# Recognition of Dihydrolipoyl Dehydrogenase by a Minibinder

The target is bacterial dihydrolipoyl dehydrogenase: MGLTEAQAQEKGLEVQVGKFPFTALGKAQVLAETAGFVKIVGDGKSGQILGVHIIGPRATDLIAVGGLAVELKASMEQLAETIFAHPTISEAVKEAAEDFLGRAIHLPQRKG

The starting minibinder: SYNVAIYSGKGYKIVDIDEAVEESNSSDPEEVVEEIVDEVEEYLLNKEDTIEILEVLLEIVEIILN

The two are predicted to dock like this:
Amino acid sequence: MGLTEAQAQEKGLEVQVGKFPFTALGKAQVLAETAGFVKIVGDGKSGQILGVHIIGPRATDLIAVGGLAVELKASMEQLAETIFAHPTISEAVKEAAEDFLGRAIHLPQRKG
Amino acid sequence: SYNVAIYSGKGYKIVDIDEAVEESNSSDPEEVVEEIVDEVEEYLLNKEDTIEILEVLLEIVEIILN
Repeated sequence: MGLTEAQAQEKGLEVQVGKFPFTALGKAQVLAETAGFVKIVGDGKSGQILGVHIIGPRATDLIAVGGLAVELKASMEQLAETIFAHPTISEAVKEAAEDFLGRAIHLPQRKG
Repeated sequence: SYNVAIYSGKGYKIVDIDEAVEESNSSDPEEVVEEIVDEVEEYLLNKEDTIEILEVLLEIVEIILN
């Protein structure tokens, strides 16, 4: 067993997270499907997307966006700059990327 | 329907929460949540991620059971 699963995860990477709850998403509220969240994990220095965790409505459809981003080694900035159709549930993925970057505008205030 | 979906360097994991509730022999939400966590835990980056999802999973399982 490696000495430290936590140390291996921390080694060489400064991990940062963006998160967006479905309760904050207009389309999810229209559908009355608001439990859960999108969480996106990235390298804090480069912004490279390392993982996507989705719990909630239609997670199996939404994860494809995260999967492609991980496979292409996309940056959080590239994801945040991508045009998503509005209103859609998939916008939660974009909003999680915006949160990672400190630019979330649909959450209660202002971290920016 | 509700799902857990994880795509990361540890792999790709999906759990259909509605099916997990149906396949469980328990009507206790906490027992169903433990079963789901057991399936996904190894795909998470750390134990803090596991703790983070527990409350959300309980909420969802209670919705499905009611």

All structures and changes in binding described here are predictions, not measurements.

## The third helix and the first strand

The first mutant changes binder aspartate 49 to threonine, glutamate 52 to aspartate and valine 56 to alanine, leaving the predicted interaction undisturbed. Thr49 trades a salt bridge to target Lys39 for a hydrogen bond and packing, while Asp52 still pairs with target Lys19 and Lys39. Ala56 still reaches target Phe37 and Ile55. The starting design remains the baseline for comparison.

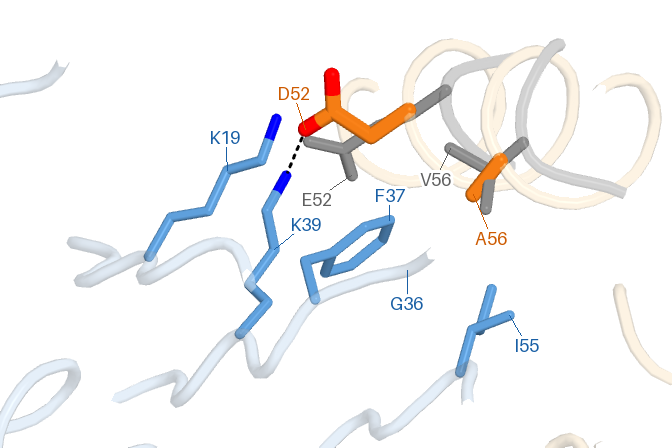
Glutamate 52 to aspartate and valine 56 to alanine near target Lys19, Phe37, Lys39 and Ile55, with old side chains gray, new ones orange and target residues blue. In every panel, a dashed line is a polar contact in that particular model; a bond that most other predictions lack is treated as absent in the text.

For this binder, changing isoleucine 6 to arginine, aspartate 49 to serine and glutamate 52 to glutamine is predicted to hinder binding severely. No reliable bound arrangement emerges. Removing the acids that pair with target Lys19 and Lys39 is a plausible cause, though Arg6 may contribute.

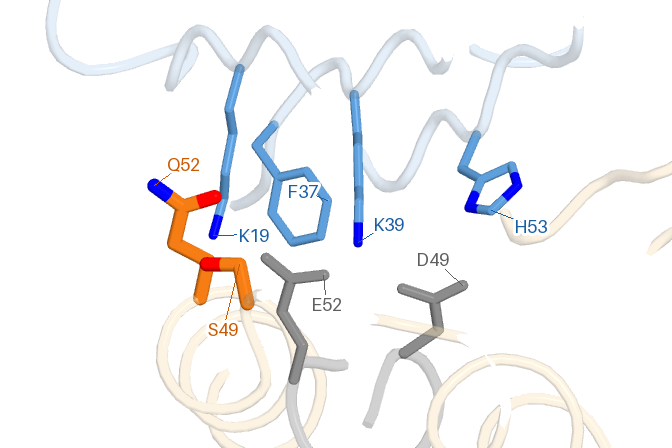
Glutamate 52 to glutamine and aspartate 49 to serine, overlaid on the baseline pose near target Lys19, Phe37, Lys39 and His53.

With alanine 5 to leucine and lysine 10 to asparagine installed, the design is expected to be an inferior binder, and its placement is uncertain. Baseline Ala5 sits against target Ala59 and Ile63 while its backbone bonds to target Ile54. Since binder Lys10 has no lasting contact, crowding by leucine is the likelier explanation.

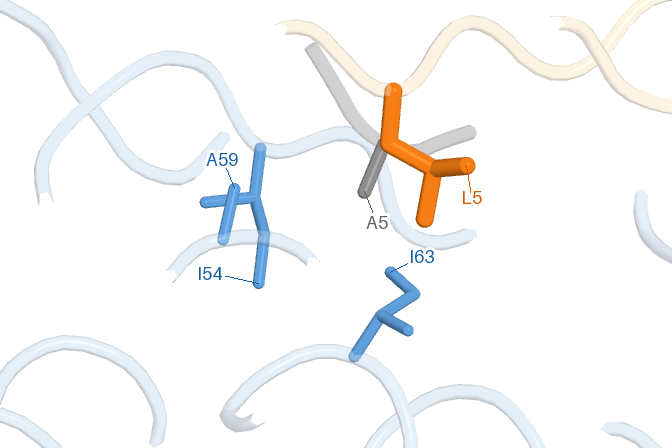
Alanine 5 to leucine beside target Ile54, Ala59 and Ile63.

With isoleucine 17 to leucine, glutamate 52 to serine and glutamate 59 to phenylalanine, the modelled association seems to deteriorate sharply. There is no dependable complex to inspect. Serine cannot preserve the salt bridges to the target lysines, but its effect is inseparable from those of the other mutations.

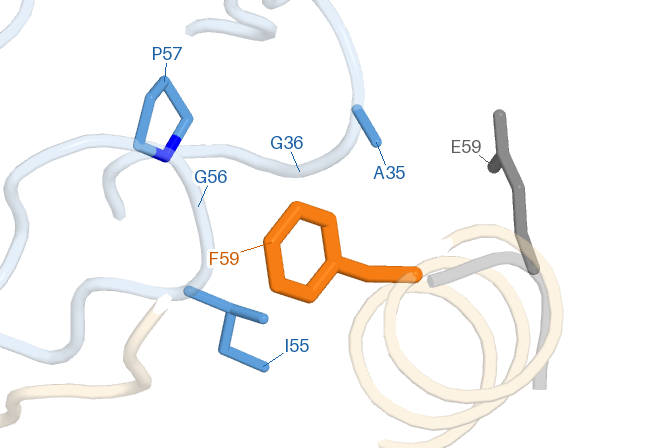
Glutamate 59 to phenylalanine, overlaid on the baseline pose near target Ala35, Gly36 and Pro57.

Due to the mutations glutamate 42 to proline, lysine 47 to leucine, isoleucine 53 to methionine and valine 56 to glutamate, the predicted interaction is reinforced. Glu56 retains packing against target Phe37 and Ile55 and adds a hydrogen bond to the backbone of target Gly36. A hydrocarbon stem with a polar tip appears to suit this site.

Met53 keeps the contact with target Ile55, binder Ile6 settles against target His53, and Pro42 and Leu47 make no steady contact. All four mutations enter the baseline.

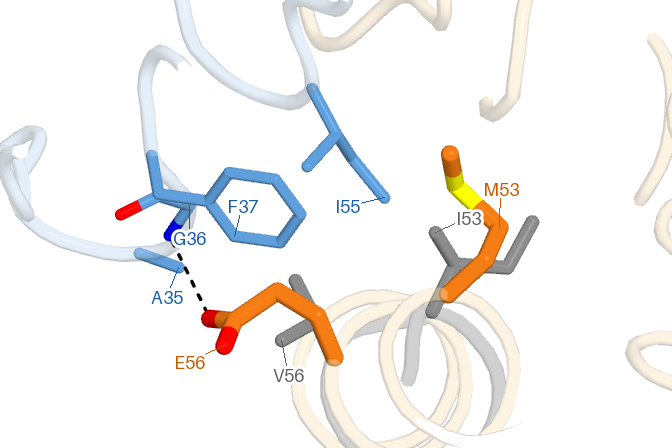
Valine 56 to glutamate and isoleucine 53 to methionine beside target Gly36, Phe37 and Ile55.

## The strands and the target's lysines

For this binder, changing tyrosine 7 to lysine, tyrosine 12 to leucine and leucine 45 to glutamate is computed to be binding-neutral. Lys7 lies along the target helix as tyrosine does, replacing a hydrogen bond to target Glu71 with a salt bridge. Leu12 still meets target Ile63, while Glu45 gives up target Val41. Gains and losses may cancel, and the baseline stands.

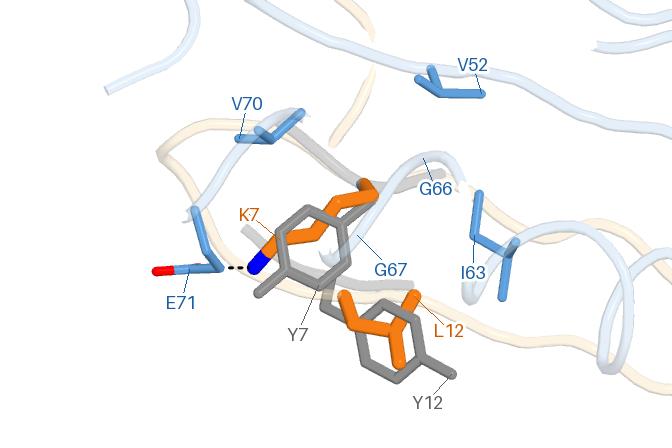
Tyrosine 7 to lysine and tyrosine 12 to leucine beside target Ile63, Gly67, Val70 and Glu71.

With isoleucine 6 to proline, tyrosine 7 to asparagine and glutamate 52 to isoleucine installed, the design is predicted to be a far inferior binder, with no well-defined docking. Proline may distort the pairing strand, asparagine probably covers less of the target helix, and isoleucine offers the target lysines no charge.

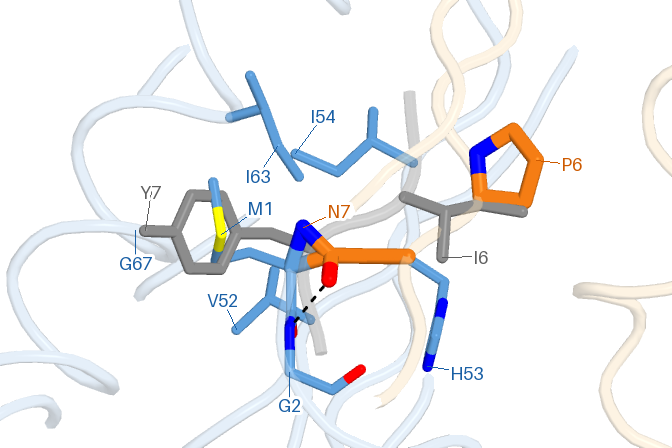
Tyrosine 7 to asparagine and isoleucine 6 to proline near target Val52, His53, Ile54 and Ile63.

With valine 4 to isoleucine and glutamate 52 to aspartate, the computed association seems to improve. The partners barely change: Ile4 rests on target Ile55, and Asp52 engages target Lys19, Lys39 and Phe37. Isoleucine may fill space better, or the shorter acid may lose less freedom on binding, although the first mutant carries Asp52 without net gain. Both mutations are kept.

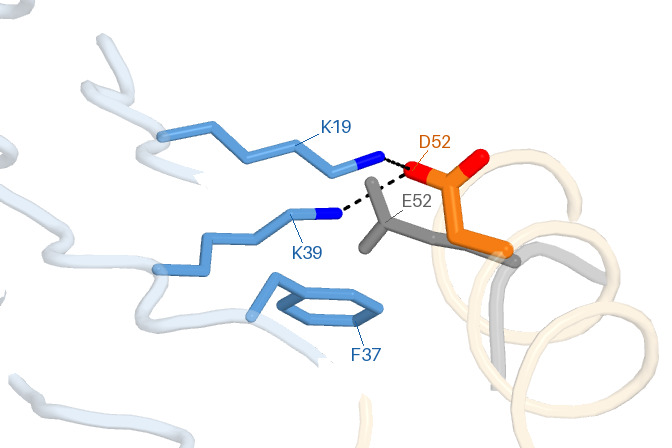
Glutamate 52 to aspartate among target Lys19, Phe37 and Lys39.

Due to the mutations leucine 45 to valine and aspartate 52 to glutamate, the modelled interaction is undermined. Val45 touches target His53 but gives up leucine's contacts with target Glu5 and Val41. Glu52 keeps its salt bridges, so the cost may lie in the loop's shorter reach, the longer acid, or both.

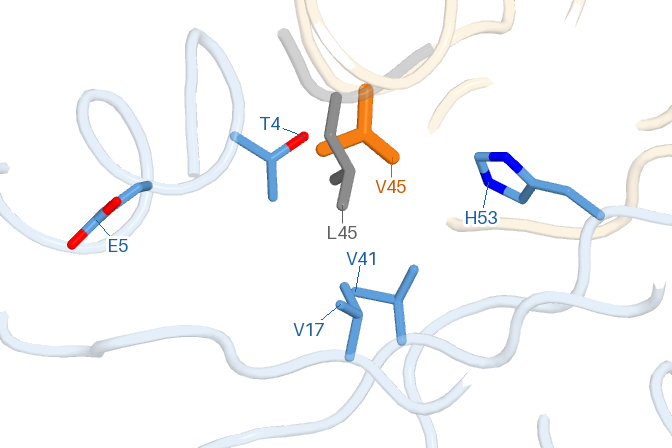
Leucine 45 to valine near target Glu5, Val41 and His53.

## The loops and their neighbours

For this binder, changing tyrosine 12 to leucine, asparagine 46 to serine and leucine 57 to alanine is predicted to help binding. Leu12 maintains contact with target Ile63, Ser46 grazes target Glu5, and Ala57 largely withdraws from target Ile55. Binder Leu44 newly meets target His53, suggesting that smaller side chains let the loop settle, though no single mutation can take the credit. All three join the baseline.

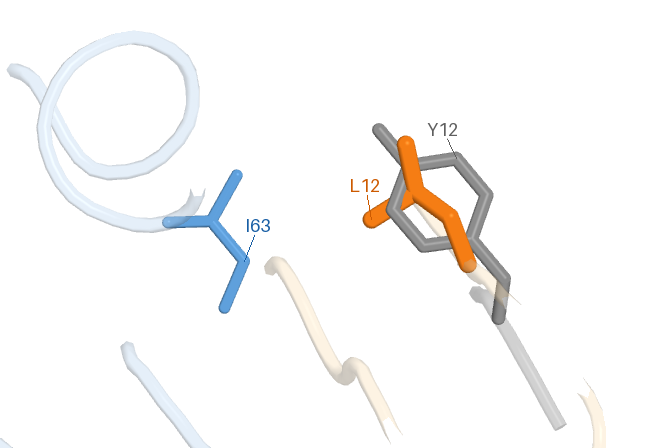
Tyrosine 12 to leucine beside target Ile63.

With lysine 10 to glycine, leucine 45 to histidine and leucine 54 to arginine installed, the design is expected to prove a superior binder. His45 preserves packing against target Val41 and adds a hydrogen bond to target His53, a dual role suited to a flat, polar ring. This is the likeliest source of the gain, as Gly10 only brushes target Gly2 and Arg54 has no stable partner on the target. The set is carried forward.

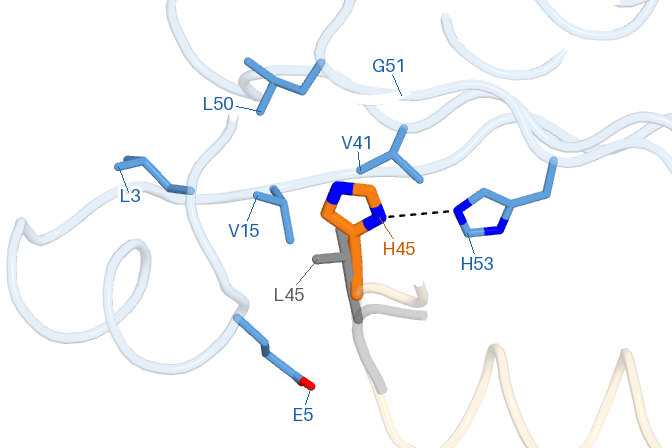
Leucine 45 to histidine near target Glu5, Val41 and His53.

With serine 27 to aspartate and glutamate 30 to serine, the predicted association seems to hold. Neither binder position engages the target before or after, which probably explains the indifference. Neither mutation is retained.

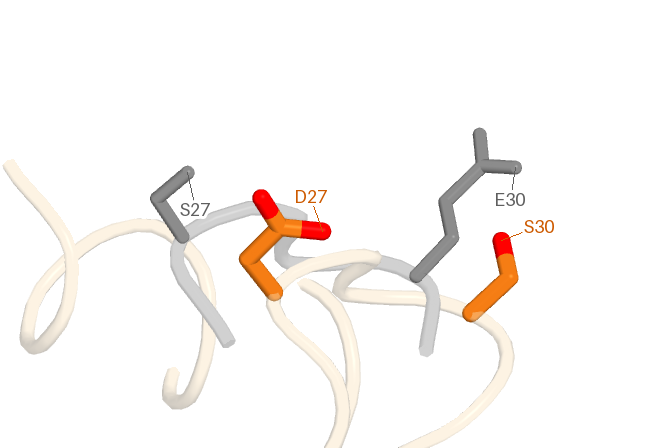
Serine 27 to aspartate and glutamate 30 to serine, with no target residue near enough to draw.

Due to the mutations glutamate 48 to alanine and aspartate 52 to tyrosine, the computed interaction is badly undermined. Tyr52 still lies against target Phe37 but forfeits the salt bridges to target Lys19 and Lys39, whereas Ala48 loses only a glancing contact. Packing against target Val41 and His53 also falls away, and a new contact between binder Glu59 and target Ala35 does not compensate. Charge at position 52 appears to matter more than bulk.

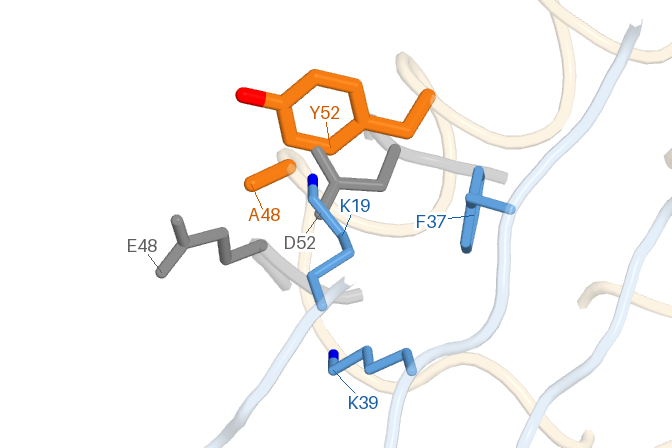
Aspartate 52 to tyrosine and glutamate 48 to alanine near target Lys19, Phe37 and Lys39.

## The strand edge and the surface around target His53

For this binder, changing asparagine 3 to aspartate, alanine 5 to valine and aspartate 49 to isoleucine hinders predicted binding. Asp3 and Val5 keep their backbone hydrogen bonds, but Ile49 cannot pair with target Lys39. Binder Asp52 also loses its bridge to target Lys19, and binder Leu12 leaves target Ile63. Lost charge pairing and extra bulk at position 5 may both contribute.

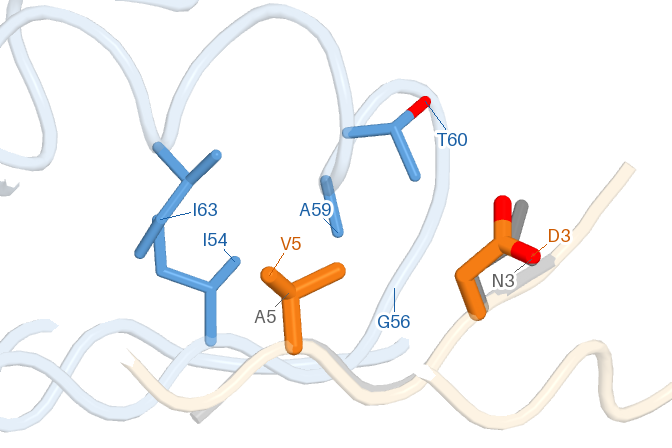
Alanine 5 to valine and asparagine 3 to aspartate beside target Ile54, Gly56, Thr60 and Ile63.

With binder tyrosine 2 changed to asparagine, glycine 9 to threonine, histidine 45 to phenylalanine and isoleucine 63 to serine, the design is modelled as an equivalent binder. Phe45 exchanges histidine's partners for a patch including target Leu3, Ala8 and Val15, plus a backbone hydrogen bond to target Glu5. Asn2 loses target Pro57, while binder Pro42 gains target Met1. The trade appears even, and the baseline is unchanged.

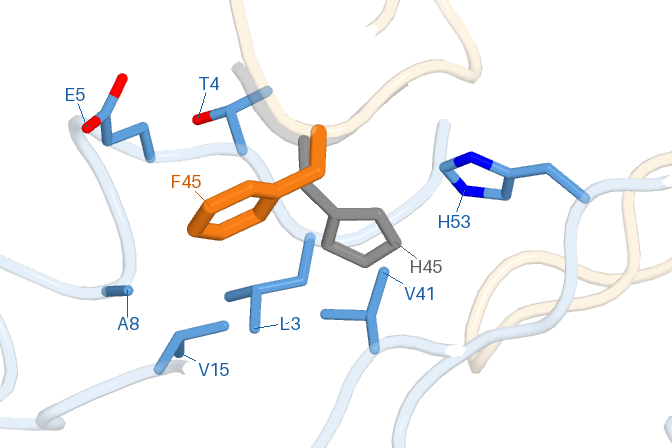
Histidine 45 to phenylalanine among target Leu3, Glu5, Ala8, Val15, Val41 and His53.

With isoleucine 6 to lysine, glycine 9 to glutamine, isoleucine 14 to methionine and leucine 44 to glutamine, the modelled association seems to deteriorate greatly. Lys6 and Met14 still touch target His53 and Thr60, respectively. However, Gln44 leaves target His53, binder His45 leaves target Val41, and binder Asp49 loses its bridge to target Lys39. Polar replacements at positions 6 and 44 may loosen a hydrophobic cluster that holds the loop in place.

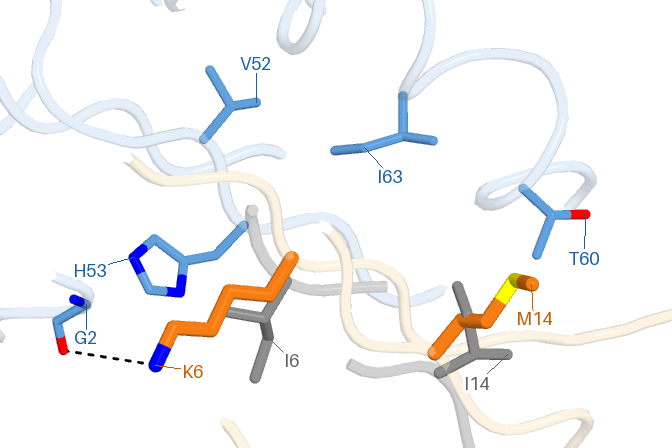
Isoleucine 6 to lysine and isoleucine 14 to methionine near target His53, Thr60 and Ile63.

## Along the third helix

After the mutations serine 27 to aspartate, glutamate 48 to glycine and threonine 50 to isoleucine, the predicted interaction is undisturbed. Position 48 only skims target Lys39 with either residue, and the others stay outside the interface. The baseline carries on without them.

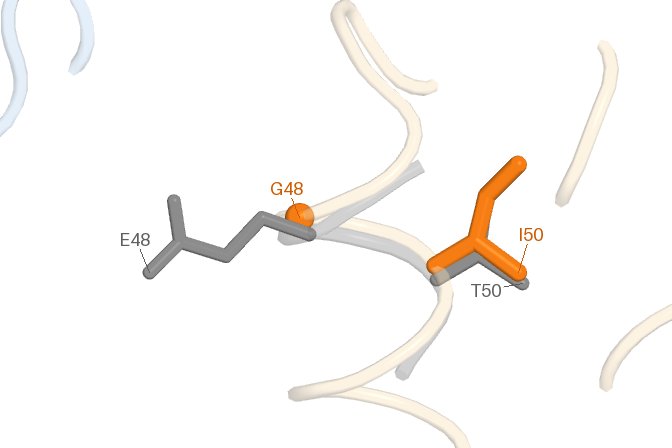
Glutamate 48 to glycine and threonine 50 to isoleucine, with no target residue within drawing range.

For this binder, changing isoleucine 6 to tyrosine and glutamate 56 to valine is expected to hinder binding greatly. Val56 keeps hydrophobic contact but surrenders the hydrogen bond to target Gly36. Tyr6 still meets target His53, yet binder Leu44 and Asp49 lose that residue and binder His45 loses target Val41. The bulky ring may displace the loop, compounding the missing bond.

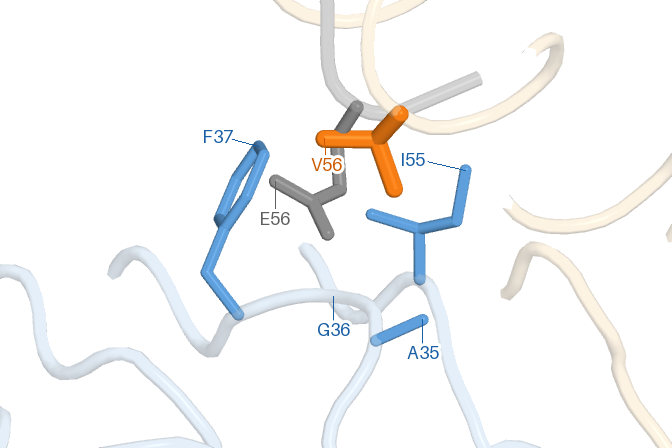
Glutamate 56 to valine beside target Gly36, Phe37 and Ile55.

With aspartate 49 to glutamine, glutamate 56 to glutamine, alanine 57 to aspartate and glutamate 59 to leucine installed, the design is predicted to be a far inferior binder. It cannot be placed reliably, so explanations are tentative. Gln49 removes a charge partner of target Lys39, and Asp57 would bring a charge close to the hydrophobic target Ile55.

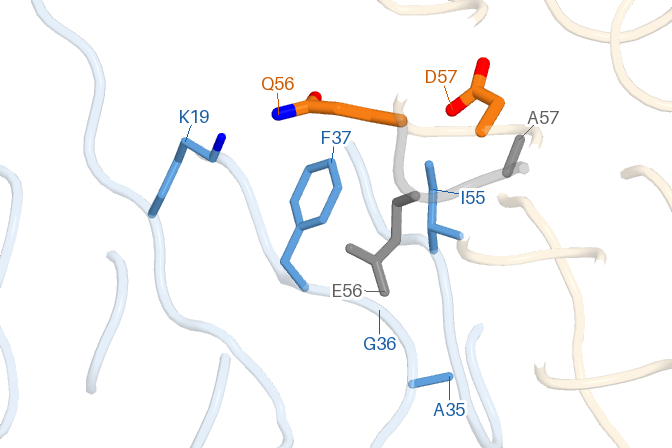
Glutamate 56 to glutamine and alanine 57 to aspartate near target Gly36, Phe37 and Ile55.

## The interface as a whole

The best design is the baseline that took up Gly10, His45 and Arg54. It also carries Ile4, Leu12, Pro42, Ser46, Leu47, Asp52, Met53, Glu56 and Ala57. Its interface is confidently modelled, and its predicted binding is far better than that of the starting design.

Its sequence: SYNIAIYSGGGLKIVDIDEAVEESNSSDPEEVVEEIVDEVEPYLHSLEDTIDMREEALEIVEIILN

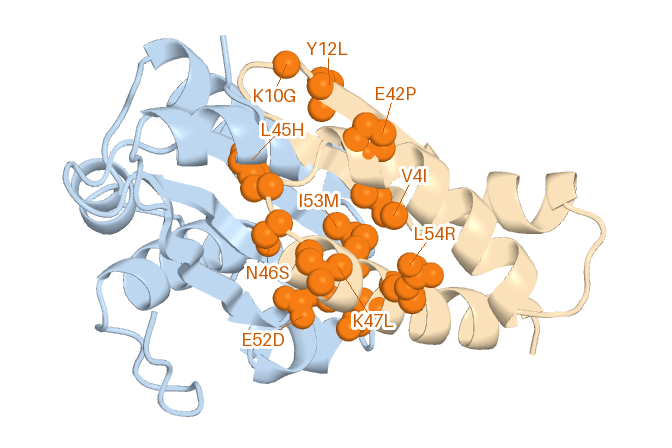
The final complex, with the target pale blue, the binder pale orange and side chains that differ from the start as orange spheres.

Because every mutant combines mutations, the preferences of single positions are inferred. The predictions favor a binder strand whose positions 3, 5 and 7 pair with the backbone of target Gly56, Ile54 and Val52. Position 5 is best kept small, and position 7 suits a long side chain with a polar tip, such as tyrosine or lysine, reaching target Glu71. Hydrophobic residues at binder positions 4, 17, 53 and 60 cover target Ile55, while those at 12 and 14 meet the target helix.

On the binder's third helix, they favor acids at 49 and 52 facing the target lysines, with aspartate perhaps preferable at 52, and glutamate at 56 reaching the backbone of target Gly36. Around target His53 they favor aliphatic residues at binder positions 6 and 44, with a ring at 45, either histidine bonding to His53 or phenylalanine packing nearby.

The changes to avoid are loss of the negative charge at 52, a hydrophobic residue at 49, added bulk at 5, and proline, tyrosine or a positive charge at 6.